# A nanobody against an ACB domain-containing protein

Target sequence: MSQEFNKAAEDVKNLNTTPSDNDLLELYSLYKQATVGDCNTDKPGFLDFKGKAKWEAWNNRKGMSQSDAEAAYVAKAHALVAAVGLKA

Starting nanobody (VHH) sequence: QVQLVESGGGLVQPGGSLRLSCAASGFTFSDHWMNWVRQPPGKGLEWVSGISLDGSLITYADSVEGRFTIIRDNDKKMVYLQMTSLKTEDTAVYYCARESGGVIEEDEDDWDVEGQGTQVTVSS

A model of the two together, with the target as the first chain:
Amino acid sequence: MSQEFNKAAEDVKNLNTTPSDNDLLELYSLYKQATVGDCNTDKPGFLDFKGKAKWEAWNNRKGMSQSDAEAAYVAKAHALVAAVGLKA
Amino acid sequence: QVQLVESGGGLVQPGGSLRLSCAASGFTFSDHWMNWVRQPPGKGLEWVSGISLDGSLITYADSVEGRFTIIRDNDKKMVYLQMTSLKTEDTAVYYCARESGGVIEEDEDDWDVEGQGTQVTVSS
């Protein structure tokens, strides 16, 4: 992964305010699509509510190239940093 | 210190309604997905419903869908379960449980029962 991608991944863990659920799932799904590619795991059991939501977000990215996912992740991270700033 | 205090249970007839409350303290409530789980007499825990940080994602077990509503209030650090059309099969001790970890964390997601729960008994 690029240095810009790695920095973006660090920055989103250091935002001044917690992003919305949709923003967090978008970040997660793009991260997985960028680093792994298409969803390759089975849907979690119904008792794993958060895990199922994360899986569905990732699975919905099927067909997106890893490079496109990386670029989208970086863009999303930059937008969040611009909106709320970093703690440090 | 983490605390989850359930209340609002009681004895109710089939078809009745109850609203359960869960008061949270000792952690950053708005950073955790929350769940209701229940333990029927002589059985293990079963998951009932879950709600995301801002309430945009909500799910229910098939057995309660359409009858129960989960609500959270991040300002008051409260989770509620509005129960209607109660059945004898809904008899259980009900617990609220917080999810561990965040959405973007790589760690395993899990939830814990922290409180003593509140008894719901549906009986004619």

The site combines helices and loops of the target. The helices supply nonpolar residues such as V12, L24, L25, Y28 and F49, alongside the charged D21, K50 and K54, while a loop supplies F46, L47 and D48. Numbering is sequential along each chain and follows no antibody scheme.

All structures here are modelled, so every effect on binding is a prediction, not a measurement. Each variant is built on the best design so far, called the baseline, and compared with it.

## CDR3 and the neighboring framework

D110G, late in the binder's CDR3 loop, scores above the starting design. The aspartate has no stable target partner, and the glycine only grazes target D48. Removing a negative charge near that acid may help, as may a more flexible backbone. G110 enters the baseline.

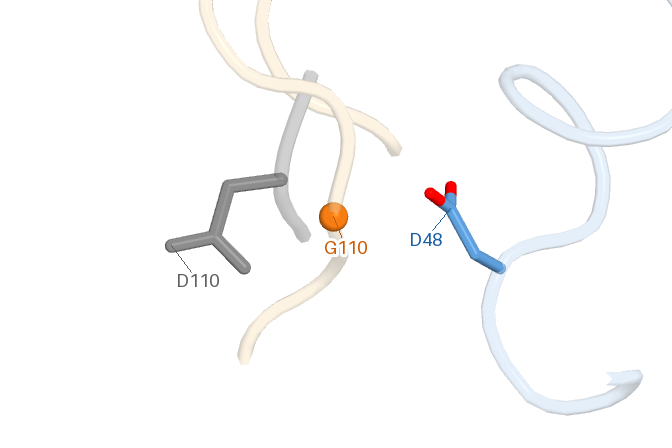
D110G beside target D48, with the old side chain in gray, the new in orange and target residues in blue. Each close-up shows one of several predicted models, with close polar atoms joined by dashes; the text goes by what most predictions agree on, which may be fewer bonds.

V103Y, in the middle of CDR3, is predicted to bind worse. Valine rests against target L24, L25 and Y28 and makes a backbone hydrogen bond to K54, whereas tyrosine keeps only L24. The ring is probably too large for this spot. New links from binder E106 to target K54 and from binder D107 to target K32 do not compensate.

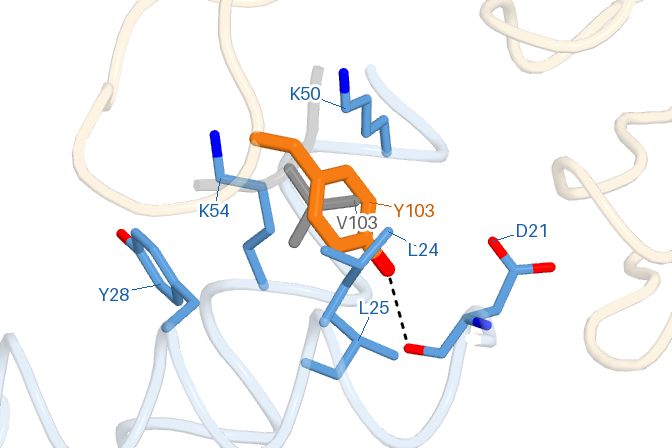
V103Y with target D21, L24, L25, Y28, K50 and K54.

Next door, I104L gives a better predicted binder and is carried forward. Isoleucine contacts target V12 and L24, while leucine contacts L24 and Y28. The two have the same size, so the gain plausibly comes from shape: branching farther from the backbone may suit the surface beside the Y28 ring.

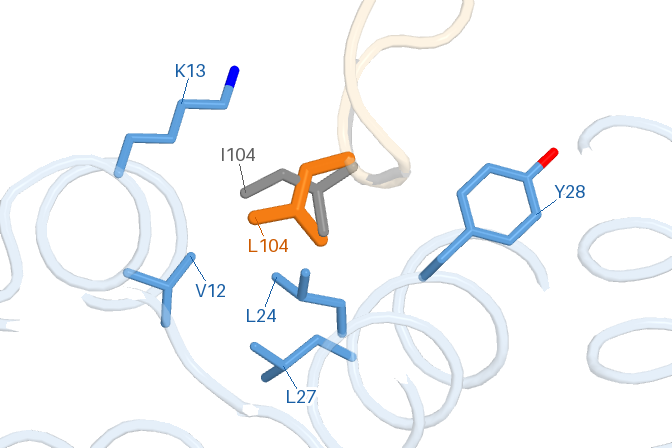
I104L with target V12, K13, L24, L27 and Y28.

N35F/E99F, pairing a framework swap with one at the start of CDR3, scores about level with the baseline and is not kept. Binder position 35 loses its faint contact with target F49. F99 removes an acid near target D48, stays against K50 and adds F49. Losses elsewhere may offset this, since binder D109 leaves target G51 and binder W111 loses its hydrogen bond to target L47.

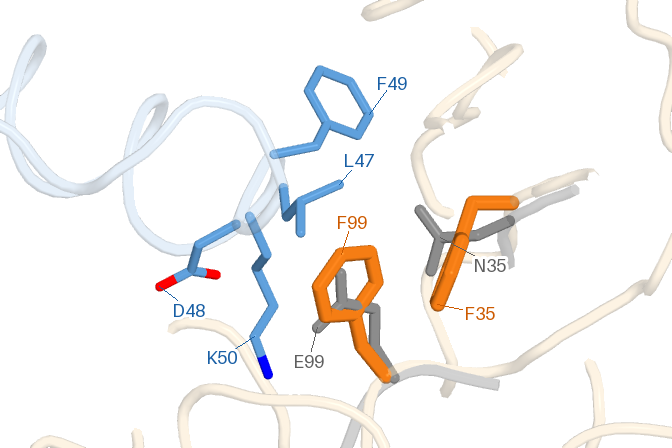
N35F/E99F with target L47, D48, F49 and K50.

## The CDR loops against the target helices

With W33Y in CDR1, the nanobody is far less likely to bind, by the model. Tryptophan lies against target F49, K50 and A53, but the tyrosine variant cannot be placed reliably on the target. The smaller ring presumably cannot cover the same surface.

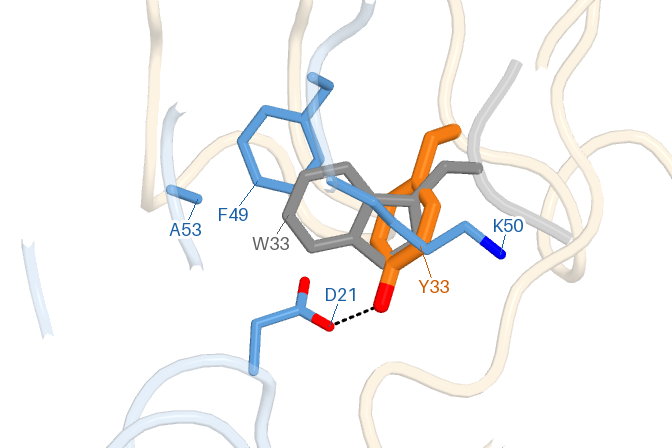
W33Y with target D21, F49, K50 and A53.

V103L scores far below the baseline. Leucine still touches target L24, L25 and K54 and adds K50, but it loses Y28 and the backbone hydrogen bond to K54. Binder L104 also comes away from target Y28. Together with V103Y, this suggests that a side chain larger than valine displaces this stretch of CDR3.

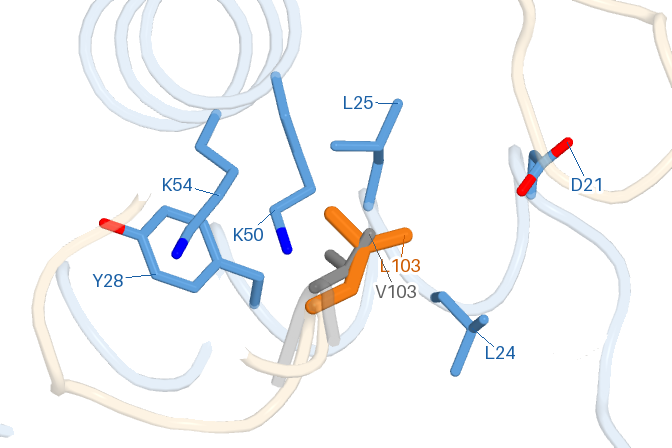
V103L with target D21, L24, L25, Y28, K50 and K54.

G101A, also in CDR3, is disfavored by the calculation. The glycine backbone hydrogen-bonds to target K50, which alanine merely brushes. The loop may need a conformation, or a close approach, that even a methyl group hinders.

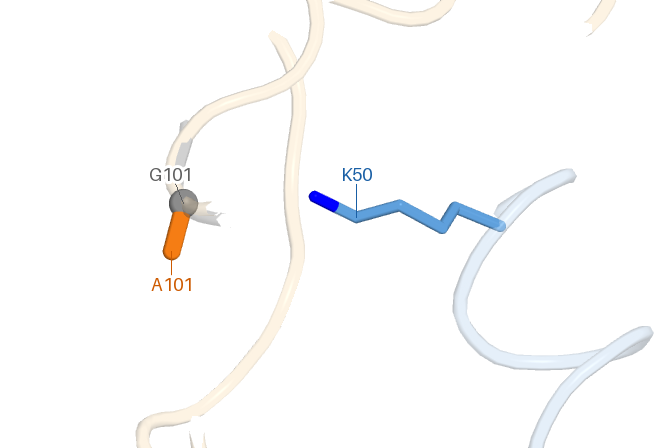
G101A with target K50.

In CDR2, S52L makes a far poorer predicted binder. Serine sits against target D21 and hydrogen-bonds to it; with leucine, no dependable arrangement of the complex emerges. A likely cause is that a bulky hydrocarbon replaces a small hydroxyl well suited to a carboxylate.

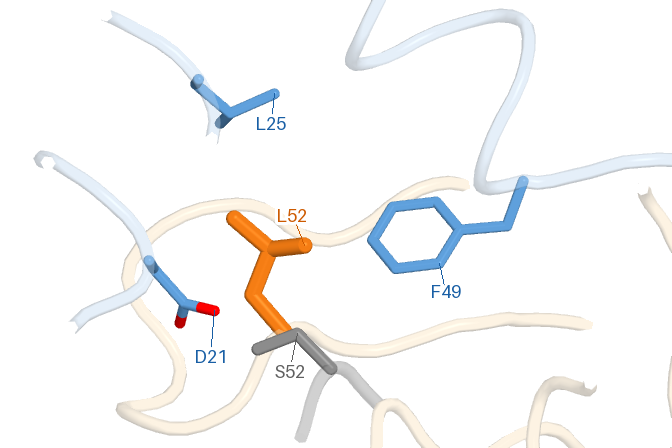
S52L with target D21, L25 and F49.

W33M is predicted to bind far worse. The placement of this variant is uncertain, so nothing can be said to replace tryptophan's contacts with target F49, K50 and A53. Neither a flexible nonpolar chain nor a smaller ring substitutes, which points to a need for the broad indole.

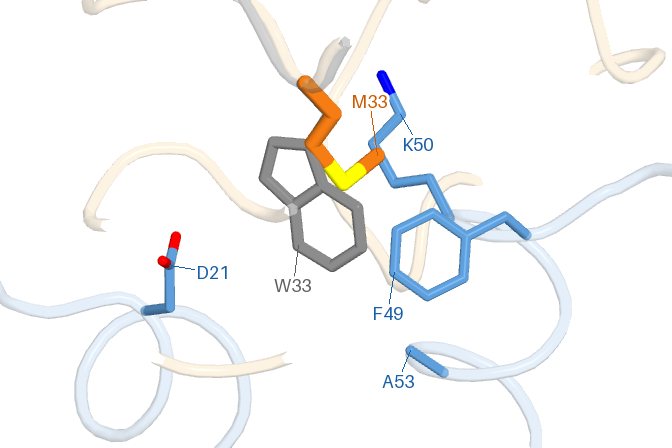
W33M, laid onto the baseline's pose, with target D21, F49, K50 and A53.

G102Y, back in CDR3, scores below the baseline. Glycine lightly touches target K50 and K54. Tyrosine instead leans on target L24, while binder V103 loses target L25. The added ring seems to gain its contact at its neighbor's expense.

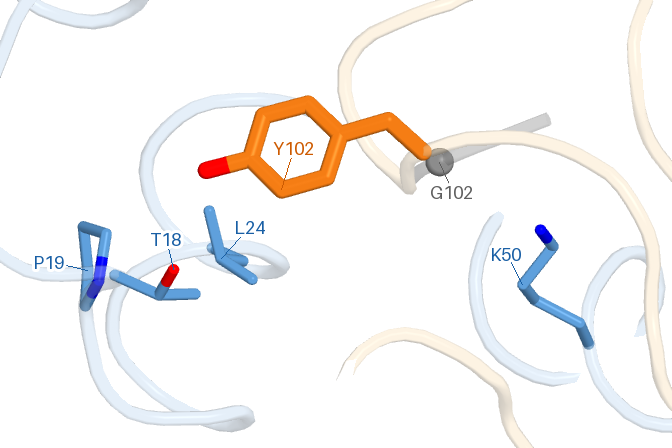
G102Y with target T18, P19, L24 and K50.

## Around the target loops

D31E/D54E, lengthening acids in CDR1 and CDR2, leaves predicted binding about unchanged, and the baseline stands. Either residue at binder position 31 only skims target T18. Binder E54 preserves the hydrogen bonds to target D21 and adds contact with S20, and binder S56 gains a hydrogen bond to D21. Like charges remain close together, so the local chemistry may have changed too little to matter.

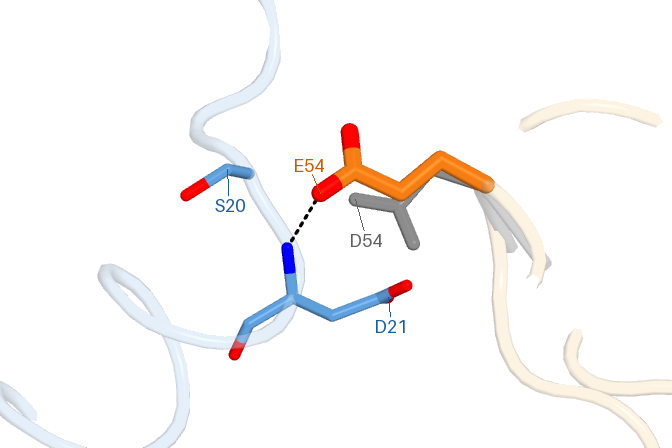
D54E with target S20 and D21.

W111I, near the end of CDR3, is favored by the calculation and joins the baseline. Tryptophan hydrogen-bonds to the backbone of target L47, a residue that isoleucine hardly reaches. Elsewhere, binder E99 gains a hydrogen bond to the target K50 backbone, and binder E106 settles against target Y31 and K32. The benefit may therefore come from a repositioned loop. Binder G101 loses its hydrogen bond to K50, so that bond alone is unlikely to explain the G101A result.

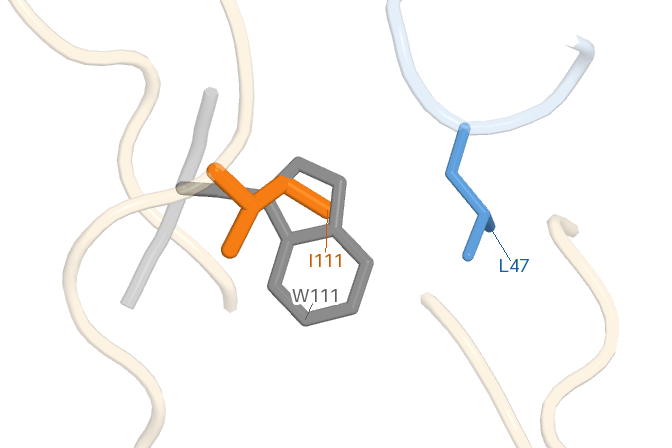
W111I with target L47.

S100Q/G110R, both in CDR3, yields a poorer predicted binder. Position 100 keeps its backbone hydrogen bond to target K50. In this baseline, G110 has a backbone hydrogen bond to target D48, but arginine makes only glancing contact despite its complementary charge. Binder E106 loses target Y31 and binder E108 loses its bond to K50, although binder W47, G101 and I111 gain contacts. Neither swap can be blamed alone.

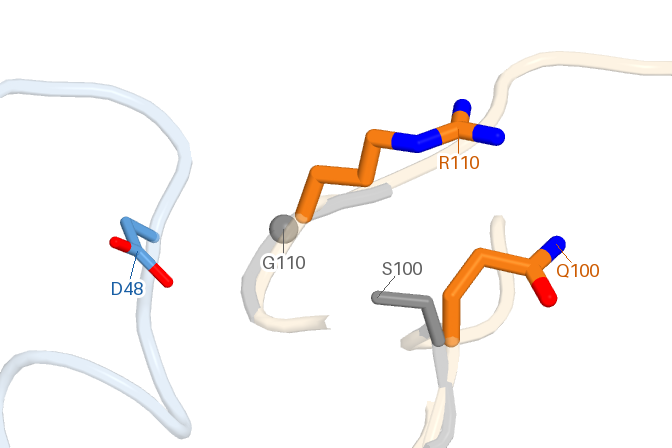
S100Q/G110R with target D48.

S100K scores about the same as the baseline, so serine stays. Both residues hydrogen-bond to target K50 through their backbone, which may explain the tolerance. This hints that G110R was the costly half of the previous pair, though glutamine itself is not tested alone.

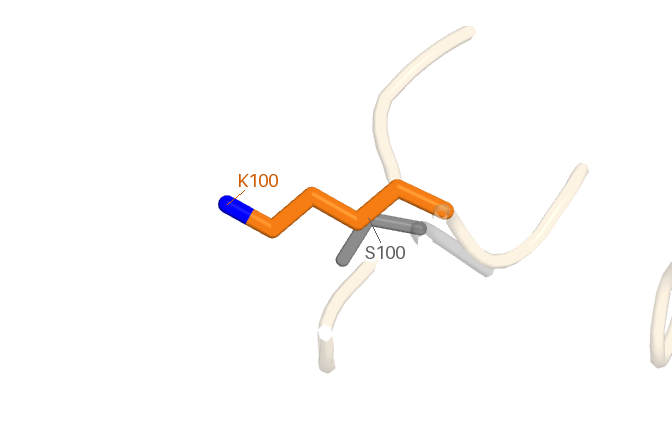
S100K, with no target residue close enough to be drawn.

## The surfaces around target F49, L24 and D21

T59V/L104F, with swaps just past CDR2 and within CDR3, is less likely to bind, by the model. Valine contacts target F49 as threonine does. Phenylalanine retains leucine's contacts with target L24, L27 and Y28 and adds V12. Binder W47 gains target F46, while binder E106 loses target Y31. These contacts do not clearly explain the decline or assign it to either swap.

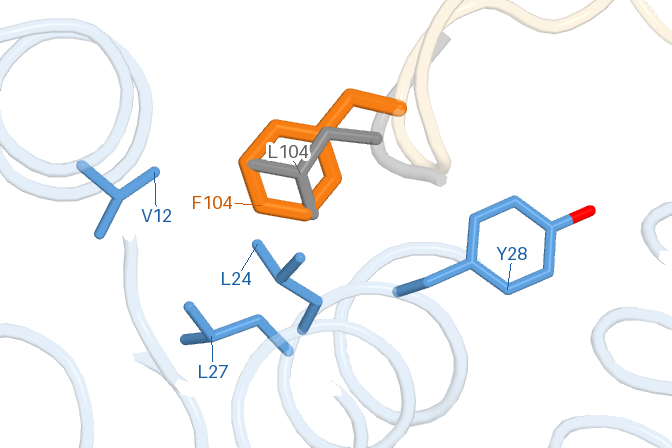
L104F with target V12, L24, L27 and Y28.

G50I/E99N, at the bases of CDR2 and CDR3, scores far below the baseline. Isoleucine presses on target F49, which glycine scarcely meets. Asparagine loses glutamate's hydrogen bonds to the backbone of target F49 and K50, and binder W33 loses target F49 and A53. Crowding by isoleucine, the shorter reach of asparagine, or both could be responsible. New contacts to target K50 from binder G101, V103 and D109 do not make up the difference.

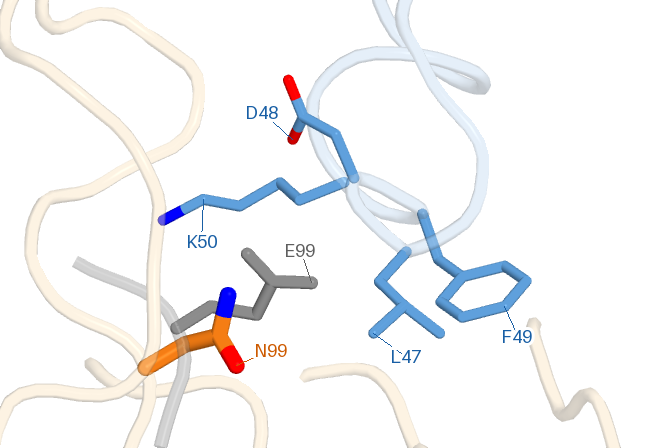
E99N with target L47, D48, F49 and K50.

G55S/E105D, in CDR2 and CDR3 respectively, is predicted to bind better, and both swaps are kept. Binder position 55 remains in light contact with target D21, and position 105 keeps its backbone hydrogen bond to target K54. Binder L104 loses target L27. The contacts do not account for the gain, and the credit belongs to the pair.

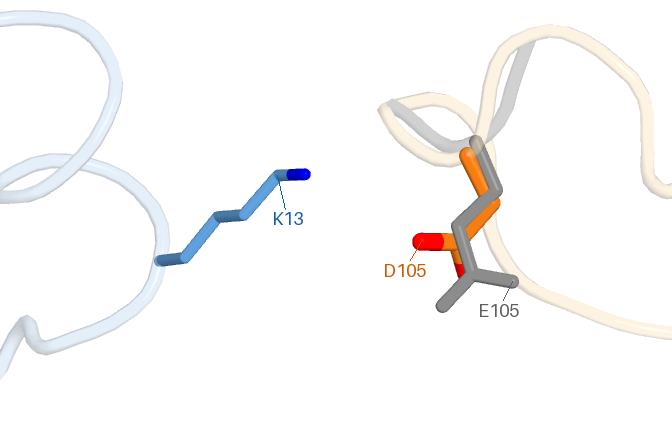
E105D with target K13.

## The whole interface

The best design carries G55S/I104L/E105D/D110G/W111I and is a far better predicted binder than the start, with a confidently modelled interface.

Final nanobody sequence: QVQLVESGGGLVQPGGSLRLSCAASGFTFSDHWMNWVRQPPGKGLEWVSGISLDSSLITYADSVEGRFTIIRDNDKKMVYLQMTSLKTEDTAVYYCARESGGVLDEDEDGIDVEGQGTQVTVSS

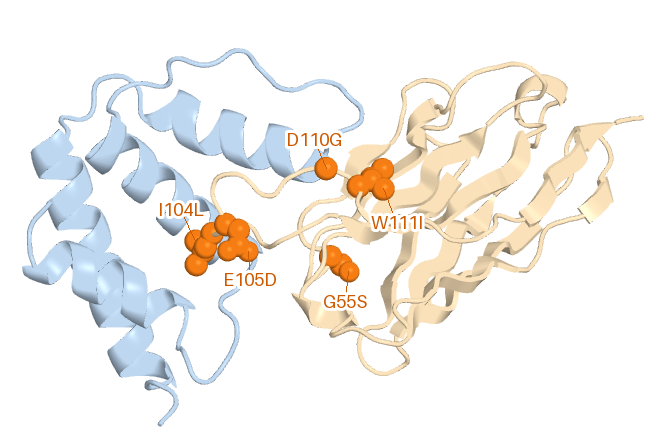
The final complex, with the target in pale blue, the binder in pale orange and side chains that differ from the start as orange spheres.

The predictions favor nonpolar side chains of closely matched shape. Binder W33 covers target F49, K50 and A53, with binder W47 and T59 also meeting F49. On the patch around target L24 and Y28, the preferred binder residues are a compact valine at 103 and leucine at 104.

Among the polar contacts, the favored design keeps a small hydroxyl at binder position 52 for target D21 and a glutamate at 99 that reaches the backbone of target F49 and K50. Binder E106 forms a salt bridge with target K32, and binder D109 does so with target K50 and K54, lysines that the CDR3 backbone also engages. The calculation favors glycine at binder positions 101, 102 and 110, isoleucine over tryptophan at 111, and S55 together with D105.

By these predictions, the changes to avoid in the binder are replacing W33, putting a bulky nonpolar group at 52, enlarging residues 101 to 103, and the pairs G50I/E99N, S100Q/G110R and T59V/L104F.